# Mutations in a minibinder against 4-oxalocrotonate tautomerase

The target was 4-oxalocrotonate tautomerase from Fulvimarina manganoxydans.

Target sequence: MPFIHVRYSGESLSVKAIEALRSTILDEMASTMHKVRDLTSVLIERVEGADWTVGGTIRMSAAHVEAIVTAGTNSEAEKAAFIAAVYGRLAELFGPNLSEATYVVVREVPSVSWGYGGRTQEARRLERDGAKA

Starting binder sequence: GDEIEALLRELEAALQRIERLEARLRPGEDEAVRRSARWVRWAFAAYRAAAEERPGMTPDQRRAFARSLRRLLRQMRALVRRIEEVLRNS

Backbone model:
Amino acid sequence: MPFIHVRYSGESLSVKAIEALRSTILDEMASTMHKVRDLTSVLIERVEGADWTVGGTIRMSAAHVEAIVTAGTNSEAEKAAFIAAVYGRLAELFGPNLSEATYVVVREVPSVSWGYGGRTQEARRLERDGAKA
Amino acid sequence: GDEIEALLRELEAALQRIERLEARLRPGEDEAVRRSARWVRWAFAAYRAAAEERPGMTPDQRRAFARSLRRLLRQMRALVRRIEEVLRNS
Repeated sequence: MPFIHVRYSGESLSVKAIEALRSTILDEMASTMHKVRDLTSVLIERVEGADWTVGGTIRMSAAHVEAIVTAGTNSEAEKAAFIAAVYGRLAELFGPNLSEATYVVVREVPSVSWGYGGRTQEARRLERDGAKA
Repeated sequence: GDEIEALLRELEAALQRIERLEARLRPGEDEAVRRSARWVRWAFAAYRAAAEERPGMTPDQRRAFARSLRRLLRQMRALVRRIEEVLRNS
């Protein structure tokens, strides 16, 4: 159910590094964030980073992560664990040159405002709740 | 008494060791190591809080959470080795 987008610049990460990053995101979404693994969509892309700056200084290695989840489904502690885990993996893969001003964002979207398979998350919630009735 | 509780105890012990080793570093030096120490502290606090909120995890959730804890423990142990090397070479 969540969508996670990683953008990074600099040298291409190896296949093993990409697998490690993807595995971390999948595990954290399944464990602390309570998301369905089979519905977790992860996009990891390398971007040309000529204009990627921190504090006005061009960075040769940089990363940014946005994770979209349904609002009201995660606690503060769960989001903090996800943010810490993903940042920690990025720091391992990029080494000491990764700026601490590397953002991992949890974007919380109202259940009526996004979905998969052409249906809102709210419609799917109502279907699950109706099936229990 | 389960694996998650055992891992949380190991993480706490590793963090205490990191804090003792970090205290031996010279002020204003080794910023990368100090950043890593701050990060593991924040990560452990977050995982501990998340575990306390969900005592009824499914078997699959428990396995994924244990993997996350084992990953953090590996990272803490690697940080211990990095600090020990810094202290040995100073």

The structures and binding effects described here, however plausible, were all computed rather than measured.

## 1. Alanine 64 to leucine

Mutating alanine 64 to leucine, in the binder's third helix, gave a mutant predicted to bind better than the starting design. Both side chains rested against the target's Ser31, which the larger leucine may have covered more fully. Elsewhere, binder Arg54 gained a hydrogen bond to the Ser31 backbone, while binder Tyr47, Phe65 and Arg71 lost some packing, so the cause may not have been purely local. This mutant became the incumbent.

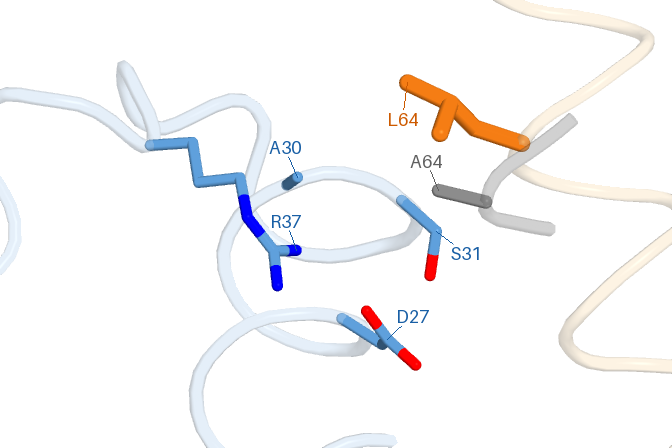
Alanine 64 to leucine, with the old side chain in gray, the new one in orange, and target Asp27, Ala30, Ser31 and Arg37 in blue. Dashes in these pictures mark polar contacts in a single prediction; some don't hold up in repeat predictions, and the text doesn't count them.

## 2. Alanine 43 to valine

With alanine 43 changed to valine in the second helix, the binder was predicted to bind far worse. The alanine had only grazed the target's Ala84, and the mutant could not be placed on the target with confidence. There may have been no room for a branched side chain. Ala43 stayed.

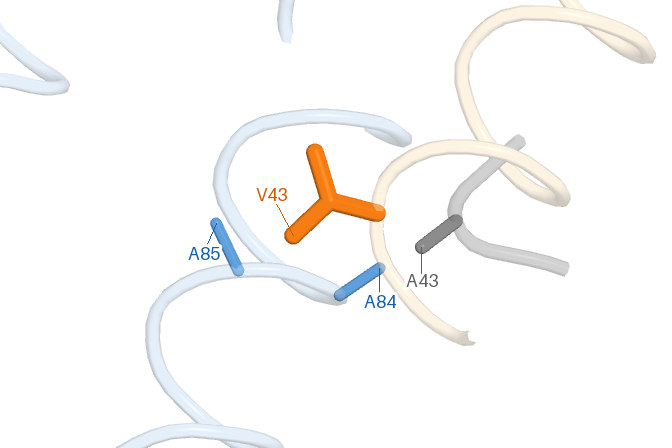
Alanine 43 to valine, beside target Ala84 and Ala85.

## 3. Alanine 50 to leucine

The second-helix mutation of alanine 50 to leucine was predicted to improve binding. Where alanine had scarcely reached the target's Ala77, leucine packed against Thr32, Ala77 and Glu78, apparently filling a space between two target helices. Binder Arg54 also gained a hydrogen bond to the Thr32 backbone and a salt bridge with Glu78, although binder Phe65 lost its packing on Thr32. Leu50 joined Leu64 in the incumbent.

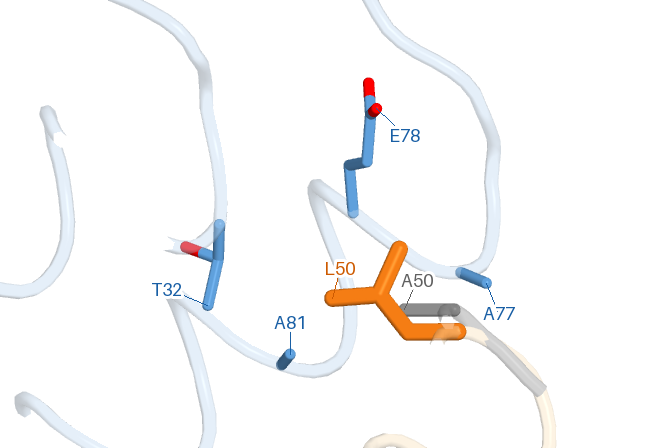
Alanine 50 to leucine, among target Thr32, Ala77, Glu78 and Ala81.

## 4. Valine 40 to alanine

Trimming valine 40 to alanine produced a mutant predicted to bind better. Neither side chain at this second-helix position made steady contact with the target, and the only interface change was that binder Trp39 stopped packing on target Ala84. The contacts did not explain the gain, though alanine's strong preference for helices may have helped. The mutation was carried forward.

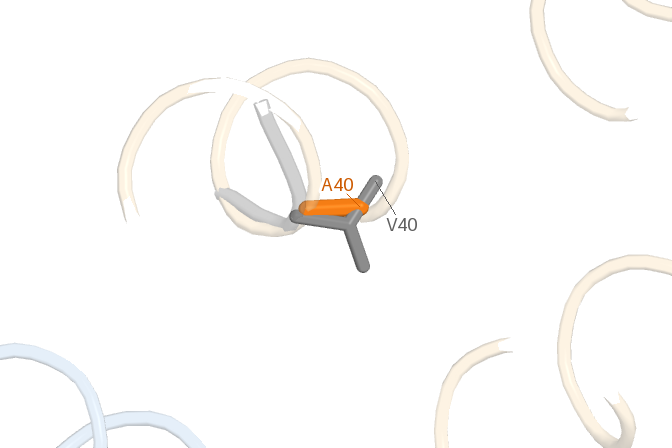
Valine 40 to alanine, with no target residue near enough to be drawn.

## 5. Tryptophan 39 to phenylalanine

Predicted binding was far worse when tryptophan 39, in the second helix, became phenylalanine. Tryptophan had lain against the target's Tyr87 and Gly88 and hydrogen-bonded to the backbone of Ala84. Phenylalanine packed on all of these but had no ring NH to donate that bond. Binder Ala32 and Arg35 also lost their contacts with target Pro96, suggesting that the tryptophan had helped seat this end of the helix. The incumbent kept Trp39.

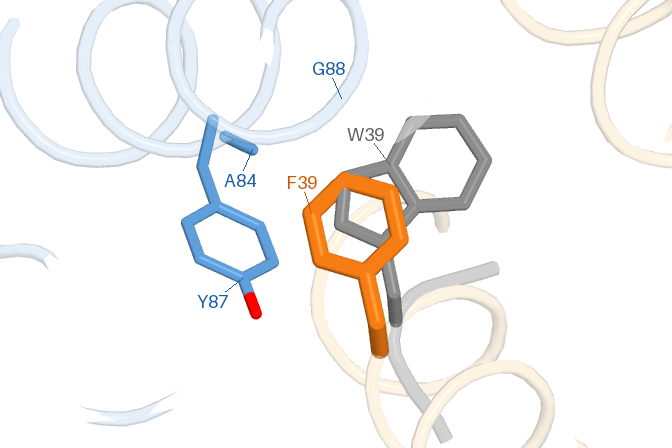
Tryptophan 39 to phenylalanine, against target Ala84, Tyr87 and Gly88.

## 6. Phenylalanine 65 to leucine

Changing phenylalanine 65 to leucine in the third helix left predicted binding about the same. Either residue only brushed the target's Ser31, so the aromatic ring probably added little to the interface. Binder Arg67 gained packing on target Asp27, while binder Arg54 lost packing on target Thr32. The mutation was not retained.

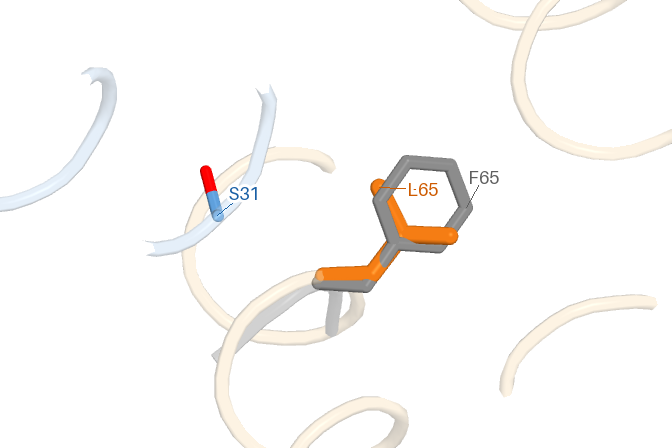
Phenylalanine 65 to leucine, near target Ser31.

## 7. Arginine 35 to methionine

The mutant with arginine 35 changed to methionine was predicted to bind about as well as the incumbent. Methionine preserved this second-helix position's packing on the target's Glu100 but gave up the hydrogen bond to the Pro96 backbone. Binder Glu31 also came close to the like-charged Glu100. Neither change seemed costly, and Arg35 remained.

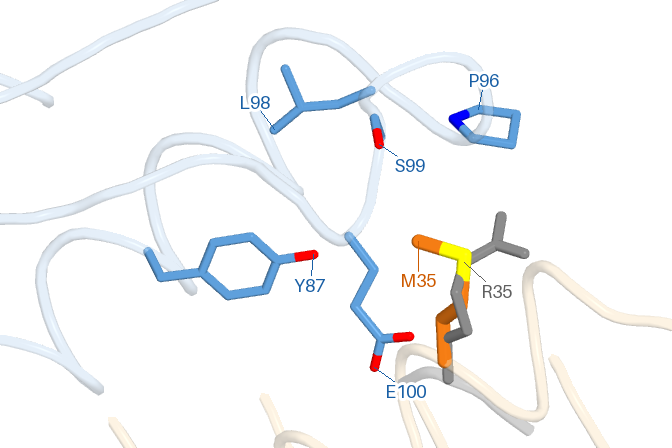
Arginine 35 to methionine, with target Tyr87, Pro96, Leu98, Ser99 and Glu100.

## 8. Leucine 64 to methionine

Swapping leucine 64 to methionine made no real difference to predicted binding. In the incumbent, leucine packed on the target's Ala30 as well as Ser31, and the similarly sized, nonpolar methionine did likewise. A new salt bridge between binder Arg74 and target Glu92 brought no evident benefit. Leu64 was kept.

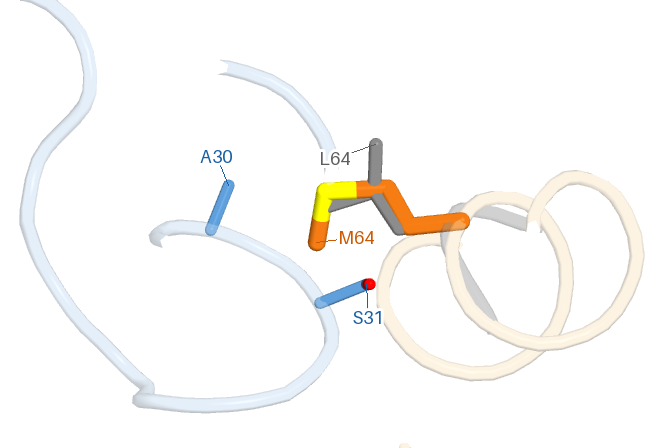
Leucine 64 to methionine, against target Ala30 and Ser31.

## 9. Tryptophan 39 to glutamate

Mutating tryptophan 39 to glutamate gave a binder predicted to bind far worse. Glutamate packed on and hydrogen-bonded to the target's Tyr87, but lost the Gly88 contact and the bond to the Ala84 backbone, and brought a negative charge near Glu100. Binder Glu53 gained packing on target Ala77. Since phenylalanine had also forfeited the Ala84 bond, the site appeared to favor a broad ring carrying a hydrogen-bond donor. The incumbent stood.

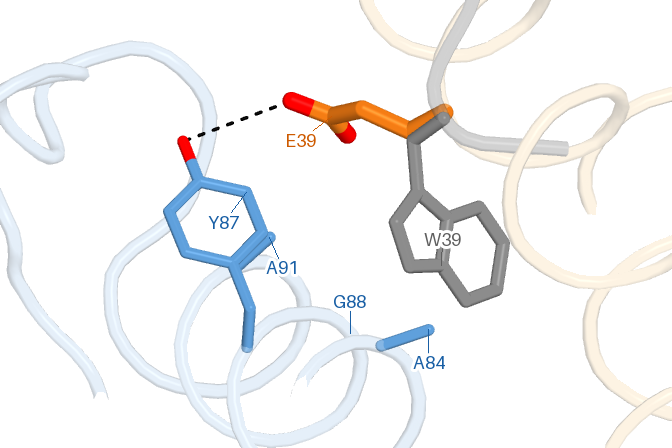
Tryptophan 39 to glutamate, with target Ala84, Tyr87, Gly88 and Ala91.

## 10. Alanine 46 to arginine

With alanine 46 mutated to arginine in the second helix, the design was predicted to bind worse. Both residues packed on the target's Ala80 and Ala81, so the contacts offered no clear explanation. A long, charged side chain may simply have suited this nonpolar patch poorly, as it found no salt-bridge partner there. Ala46 was retained.

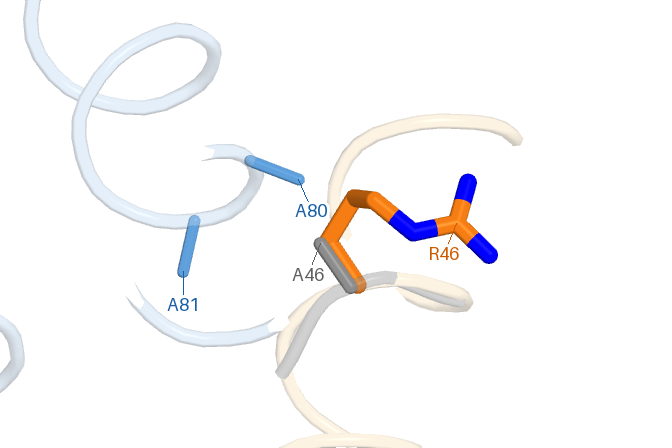
Alanine 46 to arginine, facing target Ala80 and Ala81.

## 11. Arginine 54 to glutamate

Reversing a charge, arginine 54 to glutamate, weakened predicted binding. From the loop after the second helix, arginine had hydrogen-bonded to the backbone of target Ser31 and Thr32, packed on Thr32 and formed a salt bridge with Glu78. Glutamate traded all this for a hydrogen bond to target His34 and sat near Glu78, which likely repelled it. The mutant was set aside.

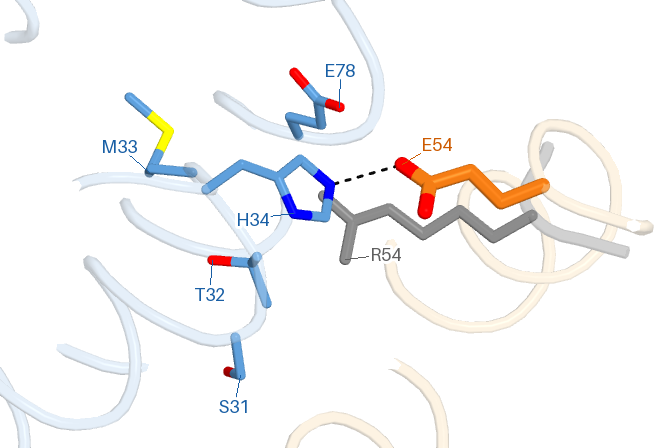
Arginine 54 to glutamate, with target Ser31, Thr32, Met33, His34 and Glu78.

## 12. Alanine 43 to lysine

The mutation of alanine 43 to lysine was predicted to make binding far worse. Alanine's light touch on the target's Ala84 again gave way to a complex with no reliable arrangement. That a branched nonpolar residue and a flexible charged one had the same effect pointed to size as the likely problem. The incumbent was unchanged.

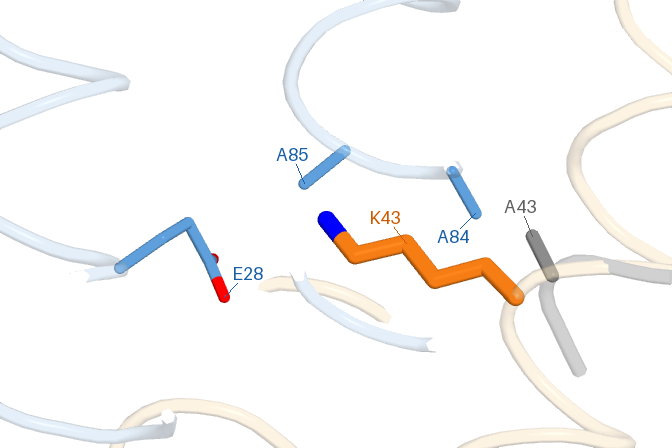
Alanine 43 to lysine, near target Glu28, Ala84 and Ala85.

## 13. Arginine 35 to glutamine

Predicted binding held roughly steady when arginine 35 was changed to glutamine. Like methionine, glutamine packed on the target's Glu100 without bonding to the Pro96 backbone, and binder Glu31 again approached Glu100. Both the positive charge and the hydrogen bond therefore looked dispensable. With nothing gained, Arg35 stayed.

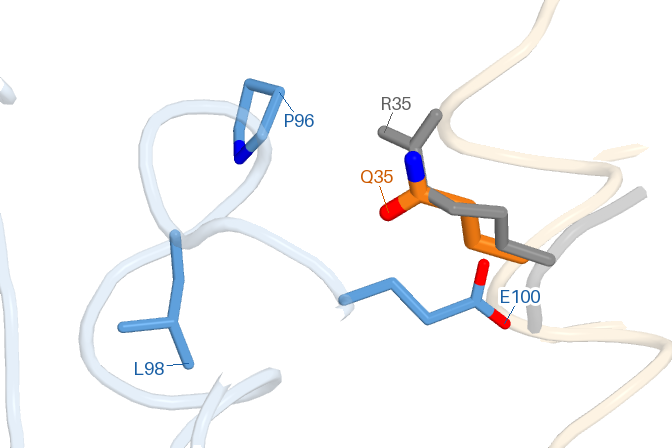
Arginine 35 to glutamine, beside target Pro96, Leu98 and Glu100.

## 14. Leucine 64 to aspartate

A mutant changing leucine 64 to aspartate was predicted to bind much like the incumbent. Aspartate kept the packing on the target's Ser31, lost that on Ala30 and formed a salt bridge with Arg37. The charge pair may have offset the lost packing, which suggested that this position did not have to be nonpolar. Leucine remained in place.

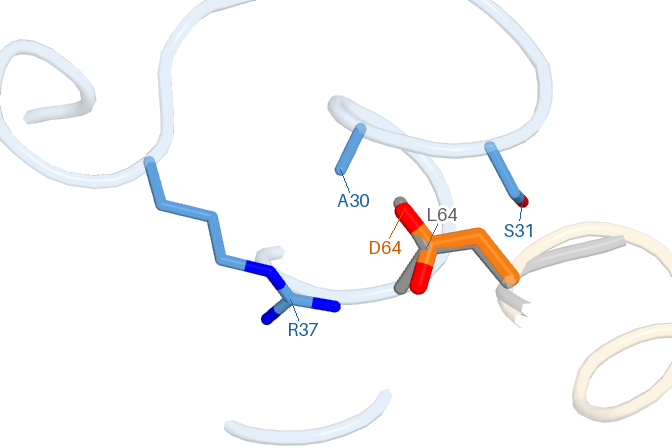
Leucine 64 to aspartate, with target Ala30, Ser31 and Arg37.

## 15. Arginine 71 to tryptophan

Converting arginine 71 to tryptophan in the third helix gave a mutant predicted to bind far worse. Arginine had packed on the target's Glu28 and formed a salt bridge with it, despite lying near the like-charged Arg89. Tryptophan instead packed on target Ala85, Gly88 and Arg89 and hydrogen-bonded to Glu92, while binder Tyr47 gained packing on Ala85.

Farther away, binder Ala32 and Arg35 lost contact with target Pro96, and binder Arg38 lost its salt bridge with target Glu100. The bulky ring may have shifted the binder as well as removing a useful charge pair. Arg71 was kept.

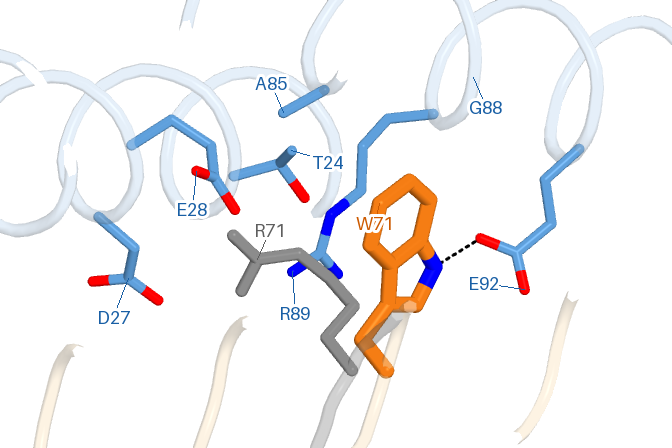
Arginine 71 to tryptophan, among target Thr24, Asp27, Glu28, Ala85, Gly88, Arg89 and Glu92.

## 16. Alanine 32 to valine

Enlarging the binder's alanine 32 to valine, in the second helix, had little effect on predicted binding. Both side chains packed on the target's Pro96, so this loop contact seemed to have room to spare. Binder Arg35 gained a hydrogen bond to the backbone of target Leu98, and binder Glu31 came near the like-charged target Glu100. The mutation was not adopted.

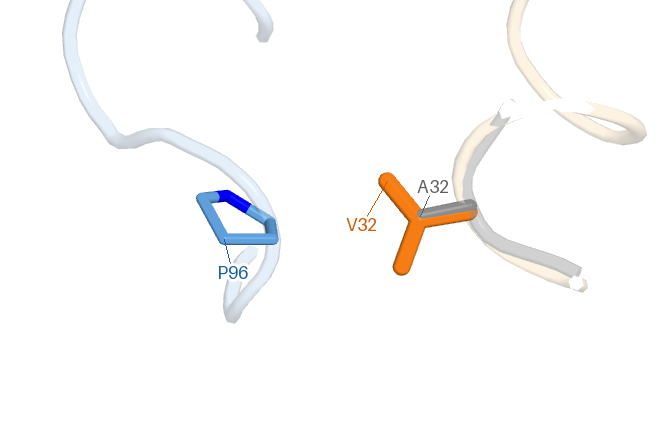
Alanine 32 to valine, against target Pro96.

## 17. Leucine 50 to arginine

The binder was predicted to bind worse after leucine 50 was mutated to arginine. Arginine still packed on the target's Thr32 and Glu78 but no longer on Ala77, and it hydrogen-bonded to His34 and the backbone of Ser31 and Thr32. Binder Arg54 lost its own bonds to that stretch of backbone, so the two arginines probably competed for the same partners. Binder Ala32 also lost its packing on target Pro96. Leu50 stayed.

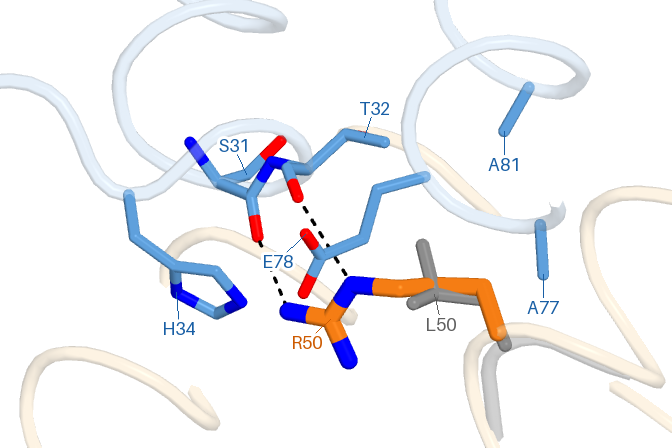
Leucine 50 to arginine, with target Ser31, Thr32, His34, Ala77, Glu78 and Ala81.

## 18. Glutamine 75 to phenylalanine

Changing glutamine 75 to phenylalanine in the third helix made predicted binding far worse. Glutamine had packed on the target's Glu92 and hydrogen-bonded to it, whereas phenylalanine found no steady target contact. A nonpolar ring was probably a poor replacement for an amide beside a carboxylate, and renewed packing of binder Trp39 on target Ala84 did not make up for it. The incumbent was retained.

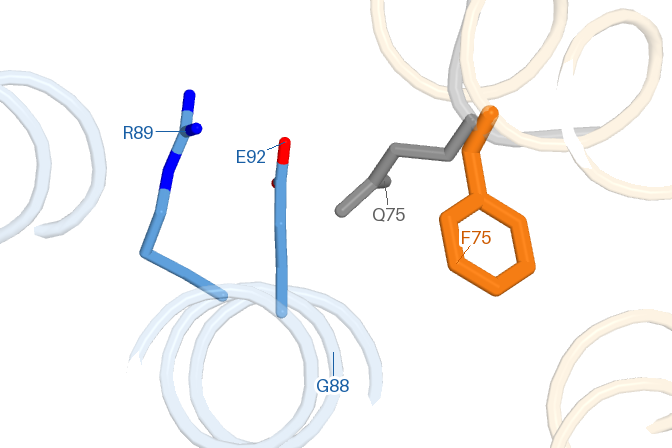
Glutamine 75 to phenylalanine, near target Gly88, Arg89 and Glu92.

## The final design

The best design came from mutant 4 and combined alanine 64 to leucine, alanine 50 to leucine and valine 40 to alanine. It was predicted to bind far better than the starting design, with a confidently modelled interface.

Final binder sequence: GDEIEALLRELEAALQRIERLEARLRPGEDEAVRRSARWARWAFAAYRALAEERPGMTPDQRRLFARSLRRLLRQMRALVRRIEEVLRNS

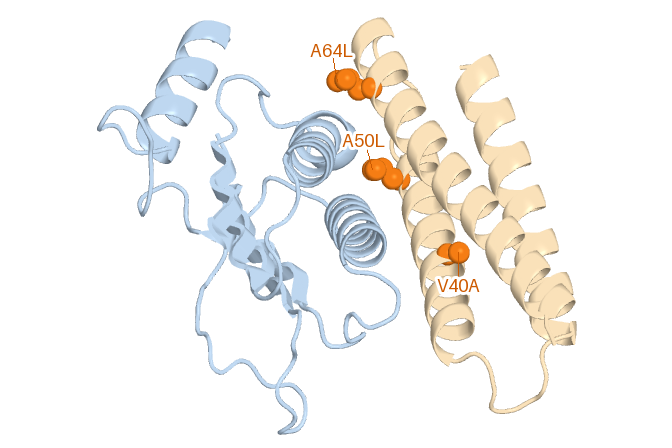
The final complex, with the target in pale blue, the binder in pale orange and the side chains that differ from the start as orange spheres.

## What this target wants from a binder

The predictions favored a close fit between the binder's second helix and the target's alanine-rich helix. Binder Trp39 supplied a broad ring over target Tyr87 and Gly88 and a donor for the Ala84 backbone. Binder positions 43 and 46 did best as alanine, while position 50 favored leucine against target Thr32, Ala77 and Glu78. Alanine was also preferred to valine at binder position 40, for reasons that remained unclear.

Around that core, the predictions favored polar partners for the target's glutamates: binder Arg54 for Glu78 and the backbone of Ser31 and Thr32, binder Arg71 for Glu28, and binder Gln75 for Glu92. Binder Arg38, Tyr47, Glu53, Arg67 and Ser68 also made polar contacts, but were never mutated. Binder positions 32, 35 and 65 tolerated the changes tried, and at position 64, where leucine improved on alanine, methionine and aspartate served about as well.

The changes the predictions argued against were replacing Trp39, adding bulk at 43, putting arginine at 46 or 50, reversing the charge at 54, and exchanging the polar side chains at 71 or 75 for aromatic rings.